The binder covers a surface of a DUF4258 domain-containing protein from Thermoproteota where a helix lies beside several strands and their connecting loops. The strands present tyrosines and aliphatic side chains, while the helix mixes nonpolar and acidic ones. The binder is a 63-residue minibinder that meets this surface with two helices.

Target sequence: MVVLSPLYSLHVSKHARERMEERRVSLDEVIEALEDPVQIVYDEENDVYLALGSNEIAVVYAARGRVVEIVTVLRRQEYEALVGRLQGRRYKVVY

Starting binder sequence: NELSLEDFVAQMRALIRRLEASGGRRRERRRQAARRLHRRFMRQFFQPVRRELGRPPARGAPQ

Predicted complex (target, then binder):
């Protein structure tokens, strides 16, 4: 966990760290995806956001209270499969 | 002006709700607003994290 201020923090879940290690995805690459997404989807059922970066890494994150939690990371193909299942009940923000 | 996490969440949810009710140019305008909001917040939010990543990793590591 990285403390950004007394009021806010970044939490990378154990699951997300495991996926990042398996896929050789650095935290810097996660940040790049979040700062410059080509697509953002909100999953209303789970209250999480999916941000697909131009680096073809998708980041699933929750923003609750004062914490941004990285829930998992996905490759582009995994992201596309997940989004296909969510359409019809979710909102897509497309650049 | 720094955007708080609470304000980011409230504004994103408001934009998403308005997207449900929008069509045409209004929907496209709101989509672009959500994109801009997300980018702005994340650049602000991660600035301190990027400072931490830039520090040398061997700072005080015991041998």
């Amino acid at each position: 966990m990285v403390v950004l201020s007394p009021l806010y923090s970044l939490h990378v879940s154990k699951h997300a760290r495991e996926r990042m290690e398996e896929r050789r995805v650095s935290l810097d690459e996660v940040i790049e995806a979040l700062e410059d997404p080509v697509q953002i989807v909100y999953d209303e059922e789970n209250d999480v956001y999916l941000a697909l970066g131009s680096n073809e890494i998708a980041v699933v994150y929750a923003a609750r209270g004062r914490v941004v939690e990285i829930v998992t990371v996905l490759r582009r193909q995994e992201y596309e499969a997940l989004v296909g299942r969510l359409q019809g009940r979710r909102y897509k923000v497309v650049y | 002006n720094e955007l708080s996490l609470e304000d980011f969440v409230a504004q994103m949810r408001a934009l998403i709700r308005r997207l449900e009710a929008s069509g045409g140019r209004r929907r496209e305008r709101r989509r672009q607003a959500a994109r801009r909001l997300h980018r702005r917040f994340m650049r602000q939010f991660f600035q301190p994290v990027r400072r931490e990543l830039g520090r040398p990793p061997a700072r005080g590591a015991p041998q």

All structures and changes in binding described here are computed predictions, with no experimental confirmation. Each round makes one or more swaps in the current lead, the best binder up to that point, and is judged against it.

## Round 1: Gln32→Phe

Compared with the starting design, Gln32→Phe gives roughly equivalent predicted binding. This helix 2 position trades a glancing contact with target Val94 for one with target Tyr95, and binder His38 gains contact with target Pro37. The ring probably buries too little surface to matter, and the swap is not kept.

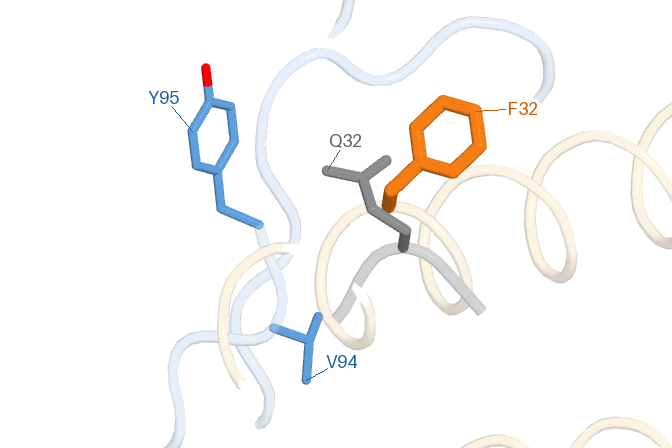
Gln32→Phe near target Val94 and Tyr95, with the old side chain in gray, the new one in orange and target residues in blue. These views use one predicted model apiece and draw its polar contacts as dashes; only those that persist from model to model count as bonds in the text.

## Round 2: Phe41→Met

In the Phe41→Met variant, predicted recognition of the target is essentially intact. The helix 2 phenylalanine only grazes target Val68, and methionine finds no lasting partner, so little seems to be at stake. Elsewhere, binder Ile16 moves from target Tyr91 to Lys92 and Val94, and binder Leu19 also reaches that valine, without net benefit. The current lead stands.

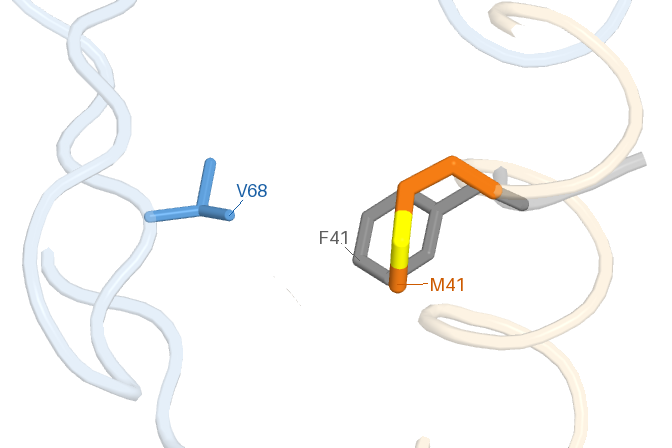
Phe41→Met beside target Val68.

## Round 3: Arg35→His

Arg35→His is predicted to make the binder hold the target better. Both side chains rest against target Tyr95 from helix 2, but histidine adds a hydrogen bond to the backbone of target Pro37. That bond, made by a compact and less flexible side chain, plausibly outweighs the contact lost between binder Ile16 and target Tyr91. This variant becomes the current lead.

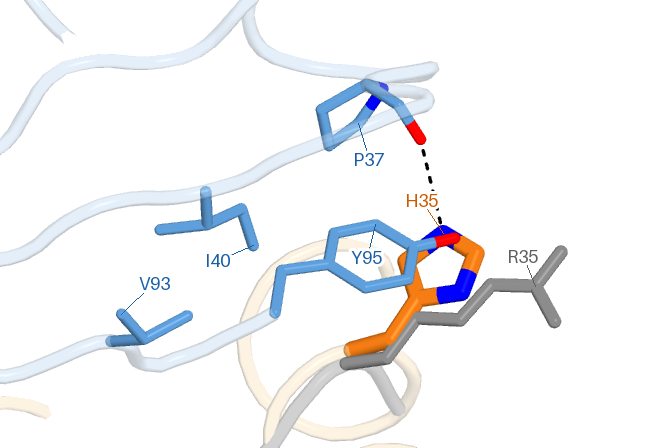
Arg35→His among target Pro37, Ile40, Val93 and Tyr95.

## Round 4: Glu20→Asp

With Glu20→Asp, computed binding goes down. In the current lead, this helix 1 glutamate just brushes target Lys92. The shorter aspartate lies against that lysine and forms a salt bridge, but also sits near the like charge of target Glu44. Repulsion may offset the bridge, although glutamate has the same neighbour in the starting design, so the explanation is incomplete. Glutamate stays.

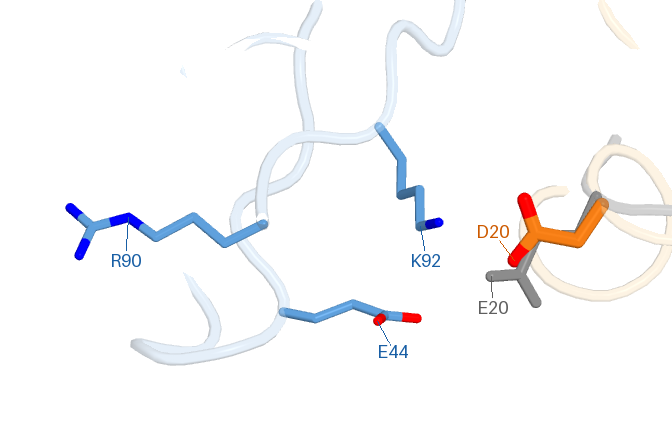
Glu20→Asp with target Glu44, Arg90 and Lys92.

## Round 5: Leu5→Ala

Against the current lead, Leu5→Ala is far weaker in modelled binding. Leucine, near the start of helix 1, nestles against target Ala63, Arg66 and Val68 around a turn between strands. Alanine only skims target Ala63, Arg64 and Gly65, its methyl group apparently too small to fill the site. New contacts from binder Glu6 to target Gly65 and binder Phe41 to target Val68 do not compensate, and the swap is dropped.

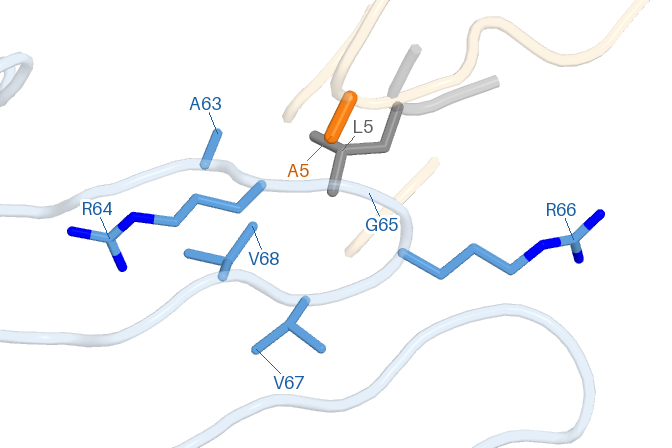
Leu5→Ala beside the target segment from Ala63 to Val68.

## Round 6: Arg31→Trp, His38→Leu, Arg50→His

In the variant combining Arg31→Trp, His38→Leu and Arg50→His, predicted recognition is far poorer. All three lie on helix 2. In the current lead, binder Arg31 touches target Tyr95, binder His38 hydrogen-bonds to target Tyr61 and the Leu34 backbone, and binder Arg50 forms a salt bridge with target Glu35. The variant cannot be placed reliably on the target and is discarded. Lost polar pairing is a plausible cause, but no single swap can be blamed.

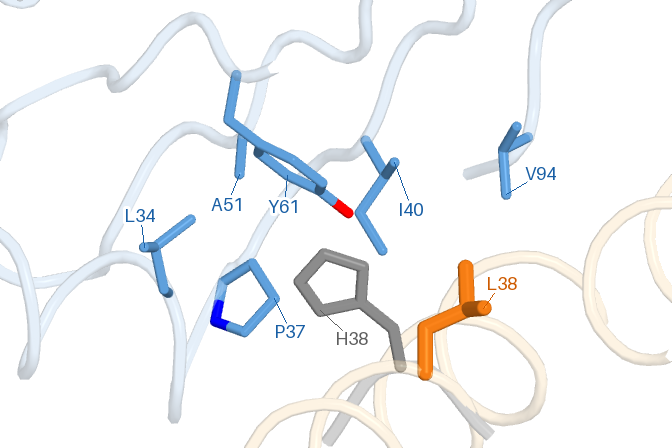
His38→Leu near target Leu34, Pro37, Ile40 and Tyr61, with the variant laid onto the earlier design's pose.

## Round 7: Arg31→Phe

Arg31→Phe is expected to make the binder engage the target less well. Arginine lies against target Tyr95, the last residue of the chain, whereas phenylalanine contacts target Val93 and Val94. This strand end may suit a long, flexible, charged side chain better than a rigid ring, though the contacts alone do not settle the matter. Arginine is retained.

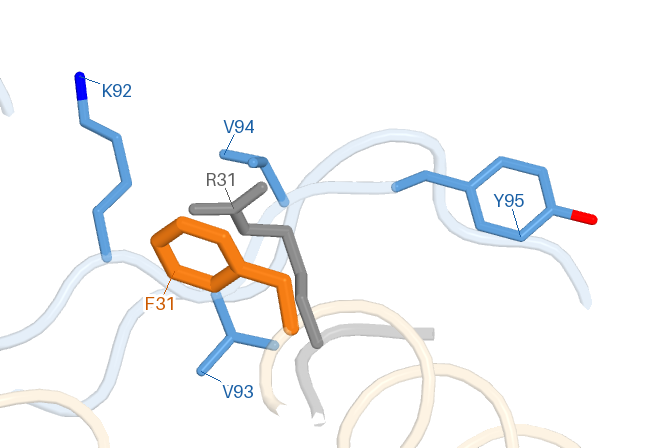
Arg31→Phe alongside target Lys92, Val93, Val94 and Tyr95.

## Round 8: Leu5→Lys

With Leu5→Lys, predicted binding falls steeply. Lysine keeps contact with target Arg66, lies against target Tyr8 with a main-chain hydrogen bond, and also bonds to the backbone of target Gly65. Binder Phe41 reaches target Val68. However, leucine's packing against target Ala63 and Val68 is gone, suggesting that polar bonds cannot repay the cost of putting a charge in this nonpolar site. The swap is rejected.

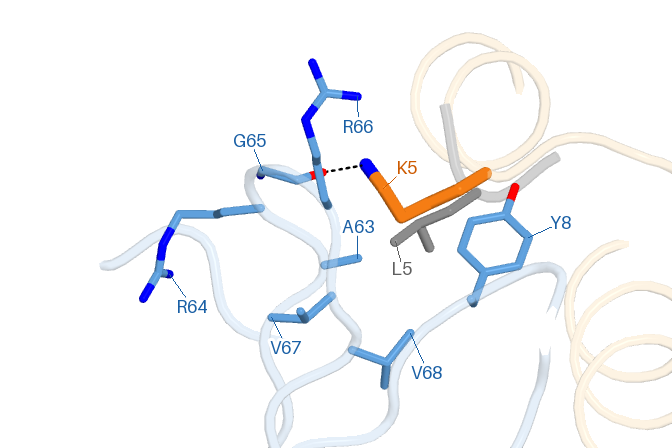
Leu5→Lys with target Tyr8 and the segment from Ala63 to Val68.

## Round 9: Leu19→Tyr, His38→Phe, Arg50→Phe

Relative to the current lead, Leu19→Tyr, His38→Phe and Arg50→Phe together give much weaker computed binding. Binder Leu19, on helix 1, has no persistent contact to lose. The phenylalanines, however, can reproduce neither the histidine's hydrogen bonds to target Leu34 and Tyr61 nor the arginine's salt bridge to target Glu35. No dependable model of the complex emerges, leaving the new contacts and each swap's share unknown. None is carried forward.

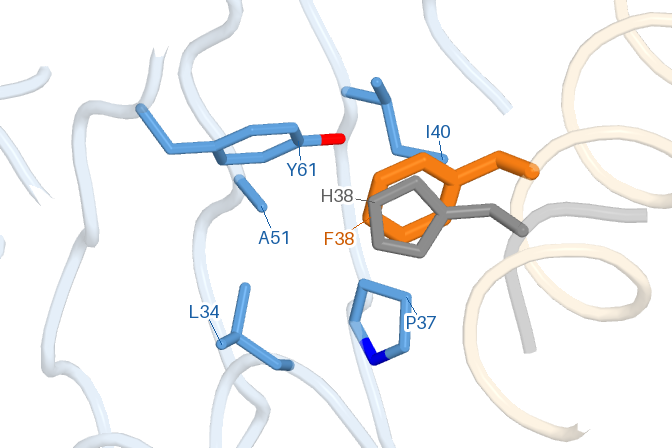
His38→Phe, one of this round's swaps, with target Leu34, Pro37, Ile40, Ala51 and Tyr61.

## Round 10: Arg39→Leu

In the Arg39→Leu variant, modelled recognition is much poorer. Arginine extends from helix 2 to form a salt bridge with target Asp36, in the loop just beyond the target helix. Leucine loses the bridge and makes only marginal contact with target Glu35. This acidic patch appears to need a positive partner, and the current lead keeps its arginine.

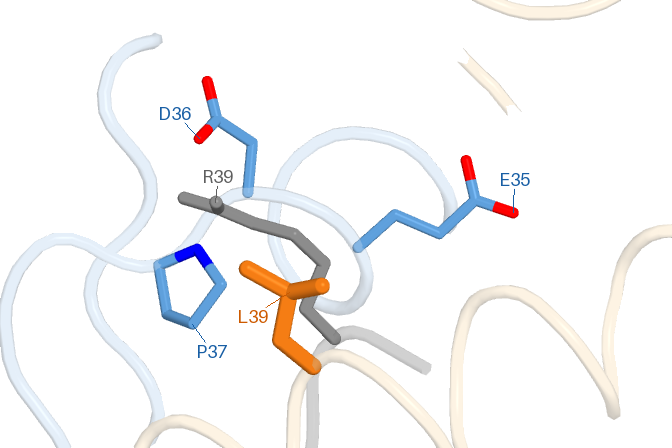
Arg39→Leu near target Glu35, Asp36 and Pro37.

## Round 11: Arg13→Asn, Arg39→Asn, Met42→Tyr

Together, Arg13→Asn, Arg39→Asn and Met42→Tyr are predicted to make the design bind far worse. Beforehand, binder Arg13 on helix 1 pairs with target Asp47, binder Arg39 pairs with target Asp36, and binder Met42 on helix 2 fits against target Leu34, Glu35 and Tyr61. Short, neutral asparagines cannot form those salt bridges, and tyrosine adds bulk. Any of these changes could contribute, but the variant has no trustworthy bound arrangement to inspect. It is set aside.

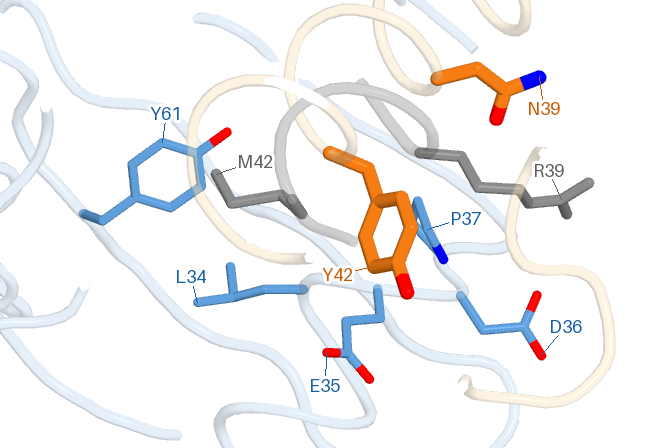
Met42→Tyr and Arg39→Asn with target Leu34, Glu35, Asp36, Pro37 and Tyr61.

## Round 12: Arg50→Tyr

With Arg50→Tyr, expected binding decreases. Tyrosine leans on target Ile31 and Glu35 and offers the glutamate a hydrogen bond in place of arginine's salt bridge. On this acidic face of the target helix, a neutral hydroxyl and extra packing seem to be worth less than a positive charge. The current lead is unchanged.

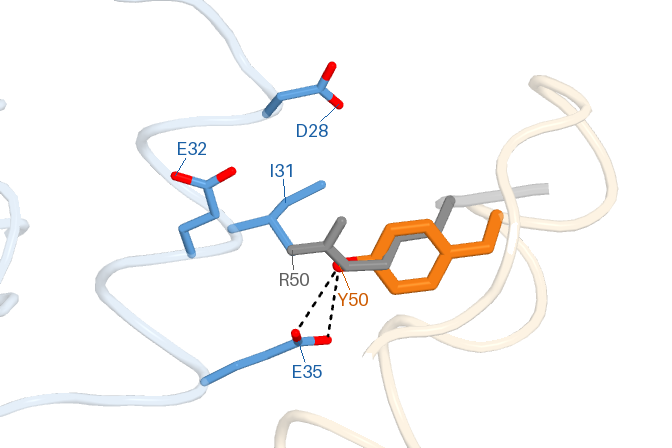
Arg50→Tyr facing target Asp28, Ile31, Glu32 and Glu35.

## Round 13: His38→Phe

Versus the current lead, His38→Phe alone gives far weaker predicted binding. Phenylalanine preserves the packing against target Leu34, Pro37, Ile40 and Tyr61 and adds target Ala51, while binder Arg39 gains contact with target Pro37. What disappears is the hydrogen bonding to target Tyr61 and the Leu34 backbone. This largely nonpolar pocket thus seems to need a ring that also satisfies its polar groups. Histidine stays.

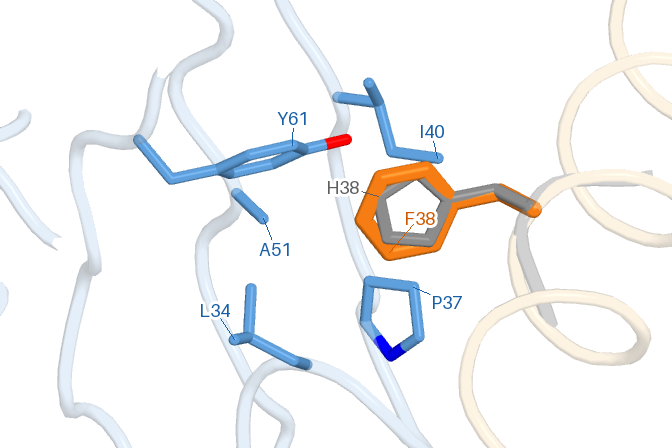
His38→Phe among target Leu34, Pro37, Ile40, Ala51 and Tyr61.

## Round 14: Met42→Tyr

In the variant with only Met42→Tyr, computed recognition is far poorer. Tyrosine still meets target Leu34 and Glu35 but exchanges target Tyr61 for Ile31, and the binder shifts. Binder His35 loses its hydrogen bond to target Pro37, and binder His38 loses both its bond to target Tyr61 and its packing against target Leu34. Binder Phe41 and Phe46 now reach target Val68, the former also touching target Tyr61. The rigid ring probably cannot fit where flexible methionine does, and the swap is dropped.

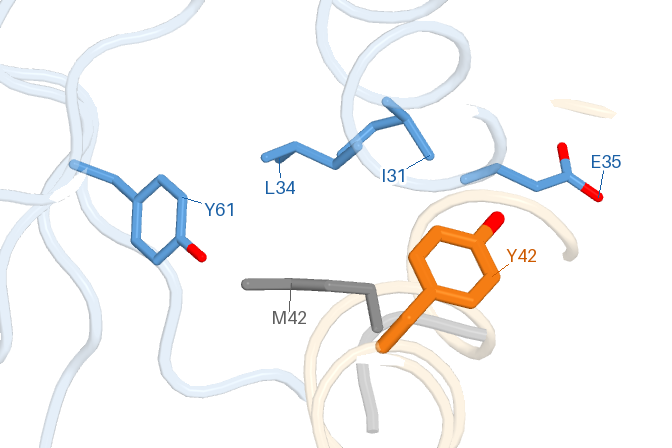
Met42→Tyr with target Ile31, Leu34, Glu35 and Tyr61.

## Round 15: Arg55→Leu

Arg55→Leu makes the design bind better, according to the prediction. In the loop after helix 2, arginine has no stable contact with the target, whereas leucine settles against target Asp28. An acidic residue is an unusual partner for leucine, so the gain may reflect added surface coverage at the rim more than a specific chemical match. The variant becomes the current lead, carrying binder His35 and Leu55.

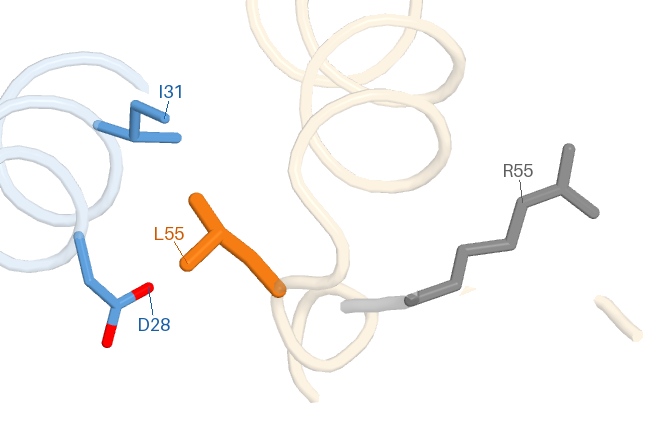
Arg55→Leu near target Asp28 and Ile31, with the old binder laid onto the new pose.

## Round 16: Ile16→Leu, Met42→Tyr, Leu55→His

With Ile16→Leu, Met42→Tyr and Leu55→His, predicted binding drops sharply. In the current lead, binder Ile16 on helix 1 contacts target Tyr42, binder Met42 contacts target Leu34, Glu35 and Tyr61, and binder Leu55 contacts target Asp28. The variant's placement is too uncertain to assign new contacts. Met42→Tyr is a likely contributor given round 14, but the other swaps cannot be judged separately. None is kept.

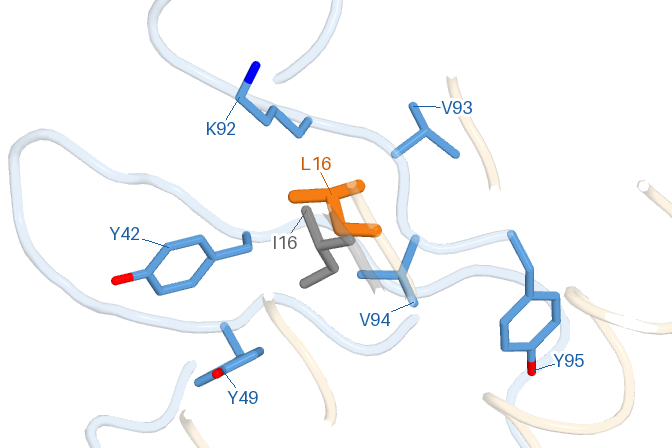
Ile16→Leu with target Tyr42, Tyr49 and the strand from Lys92 to Tyr95.

## Round 17: Leu53→Trp

Set against the current lead, Leu53→Trp is about equivalent in modelled binding. At the end of helix 2, leucine touches target Val3, while tryptophan rests on target Leu27 instead. One nonpolar contact replaces another, which suggests a tolerant position with no reward for bulk. Leucine remains.

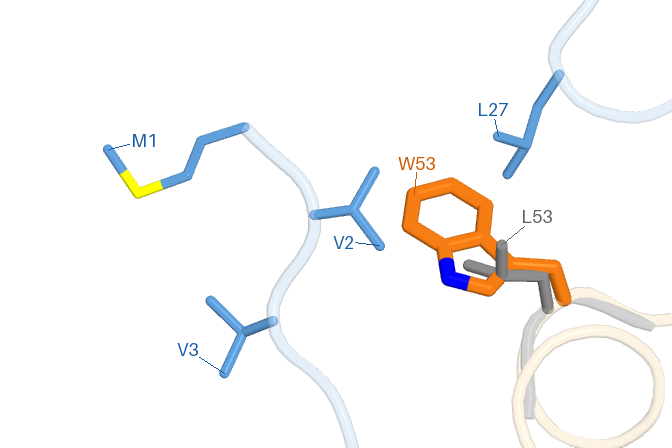
Leu53→Trp near target Met1, Val2, Val3 and Leu27.

## Round 18: Leu5→Val, Leu19→Ile, Arg30→Tyr

In the variant with Leu5→Val, Leu19→Ile and Arg30→Tyr, predicted recognition is better. Binder Val5 stays against target Ala63 and Arg66 and adds Gly65, giving up leucine's contacts with target Tyr8, Val67 and Val68, including a main-chain hydrogen bond to the tyrosine. Binder Ile19 sits against target Val94, where leucine only grazed target Tyr95. Neither side chain at position 30, on helix 2, engages the target steadily.

Elsewhere, binder Glu6 reaches target Gly65, binder Ile16 reaches target Tyr49, binder Arg31 moves from target Tyr95 to Val93, and binder His35 loses contact with target Val38 and Gln39. Closer nonpolar packing of helix 1 against the strands may explain the gain, but no swap can be credited alone. All three are kept.

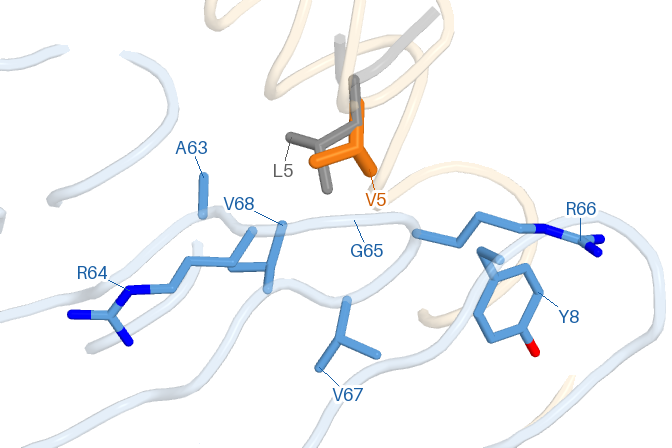
Leu5→Val with target Tyr8 and the segment from Ala63 to Val68.

## The best design and the target's preferences

The round 18 variant ranks highest and is predicted to bind far better than the starting design. It carries Leu5→Val, Leu19→Ile, Arg30→Tyr, Arg35→His and Arg55→Leu.

Final binder sequence: NELSVEDFVAQMRALIRRIEASGGRRRERYRQAAHRLHRRFMRQFFQPVRRELGLPPARGAPQ

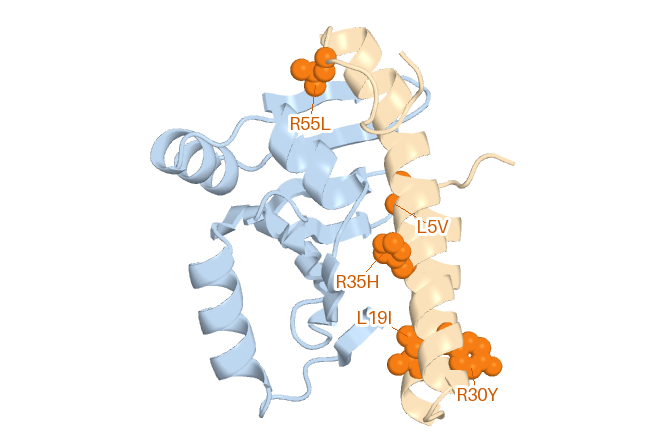
The whole final complex, with the target in pale blue, the binder in pale orange and side chains that differ from the start as orange spheres.

On binder helix 2, the predictions favor close packing combined with specific hydrogen bonds: histidine at 38 for target Tyr61 and the Leu34 backbone, histidine at 35 for the target Pro37 backbone, and flexible methionine at 42. Binder Phe45 and Phe46, which were not varied, cover the nonpolar patch around target Leu10. Arginines are favored at binder positions 39 and 50, facing target Asp36 and the Asp28 and Glu35 pair respectively. Binder Arg13 likewise pairs with target Asp47, though its contribution is not isolated.

On helix 1, the predictions favor a branched aliphatic residue at position 5, and the best design places isoleucines at 16 and 19 against the target strands. Leucine is preferred to arginine at binder loop position 55, while positions 32, 41 and 53 are indifferent to the swaps tried. The binder changes to avoid, by these predictions, are alanine or lysine at 5, aspartate at 20, phenylalanine at 31 or 38, tyrosine at 42, and loss of the positive charge at 39 or 50.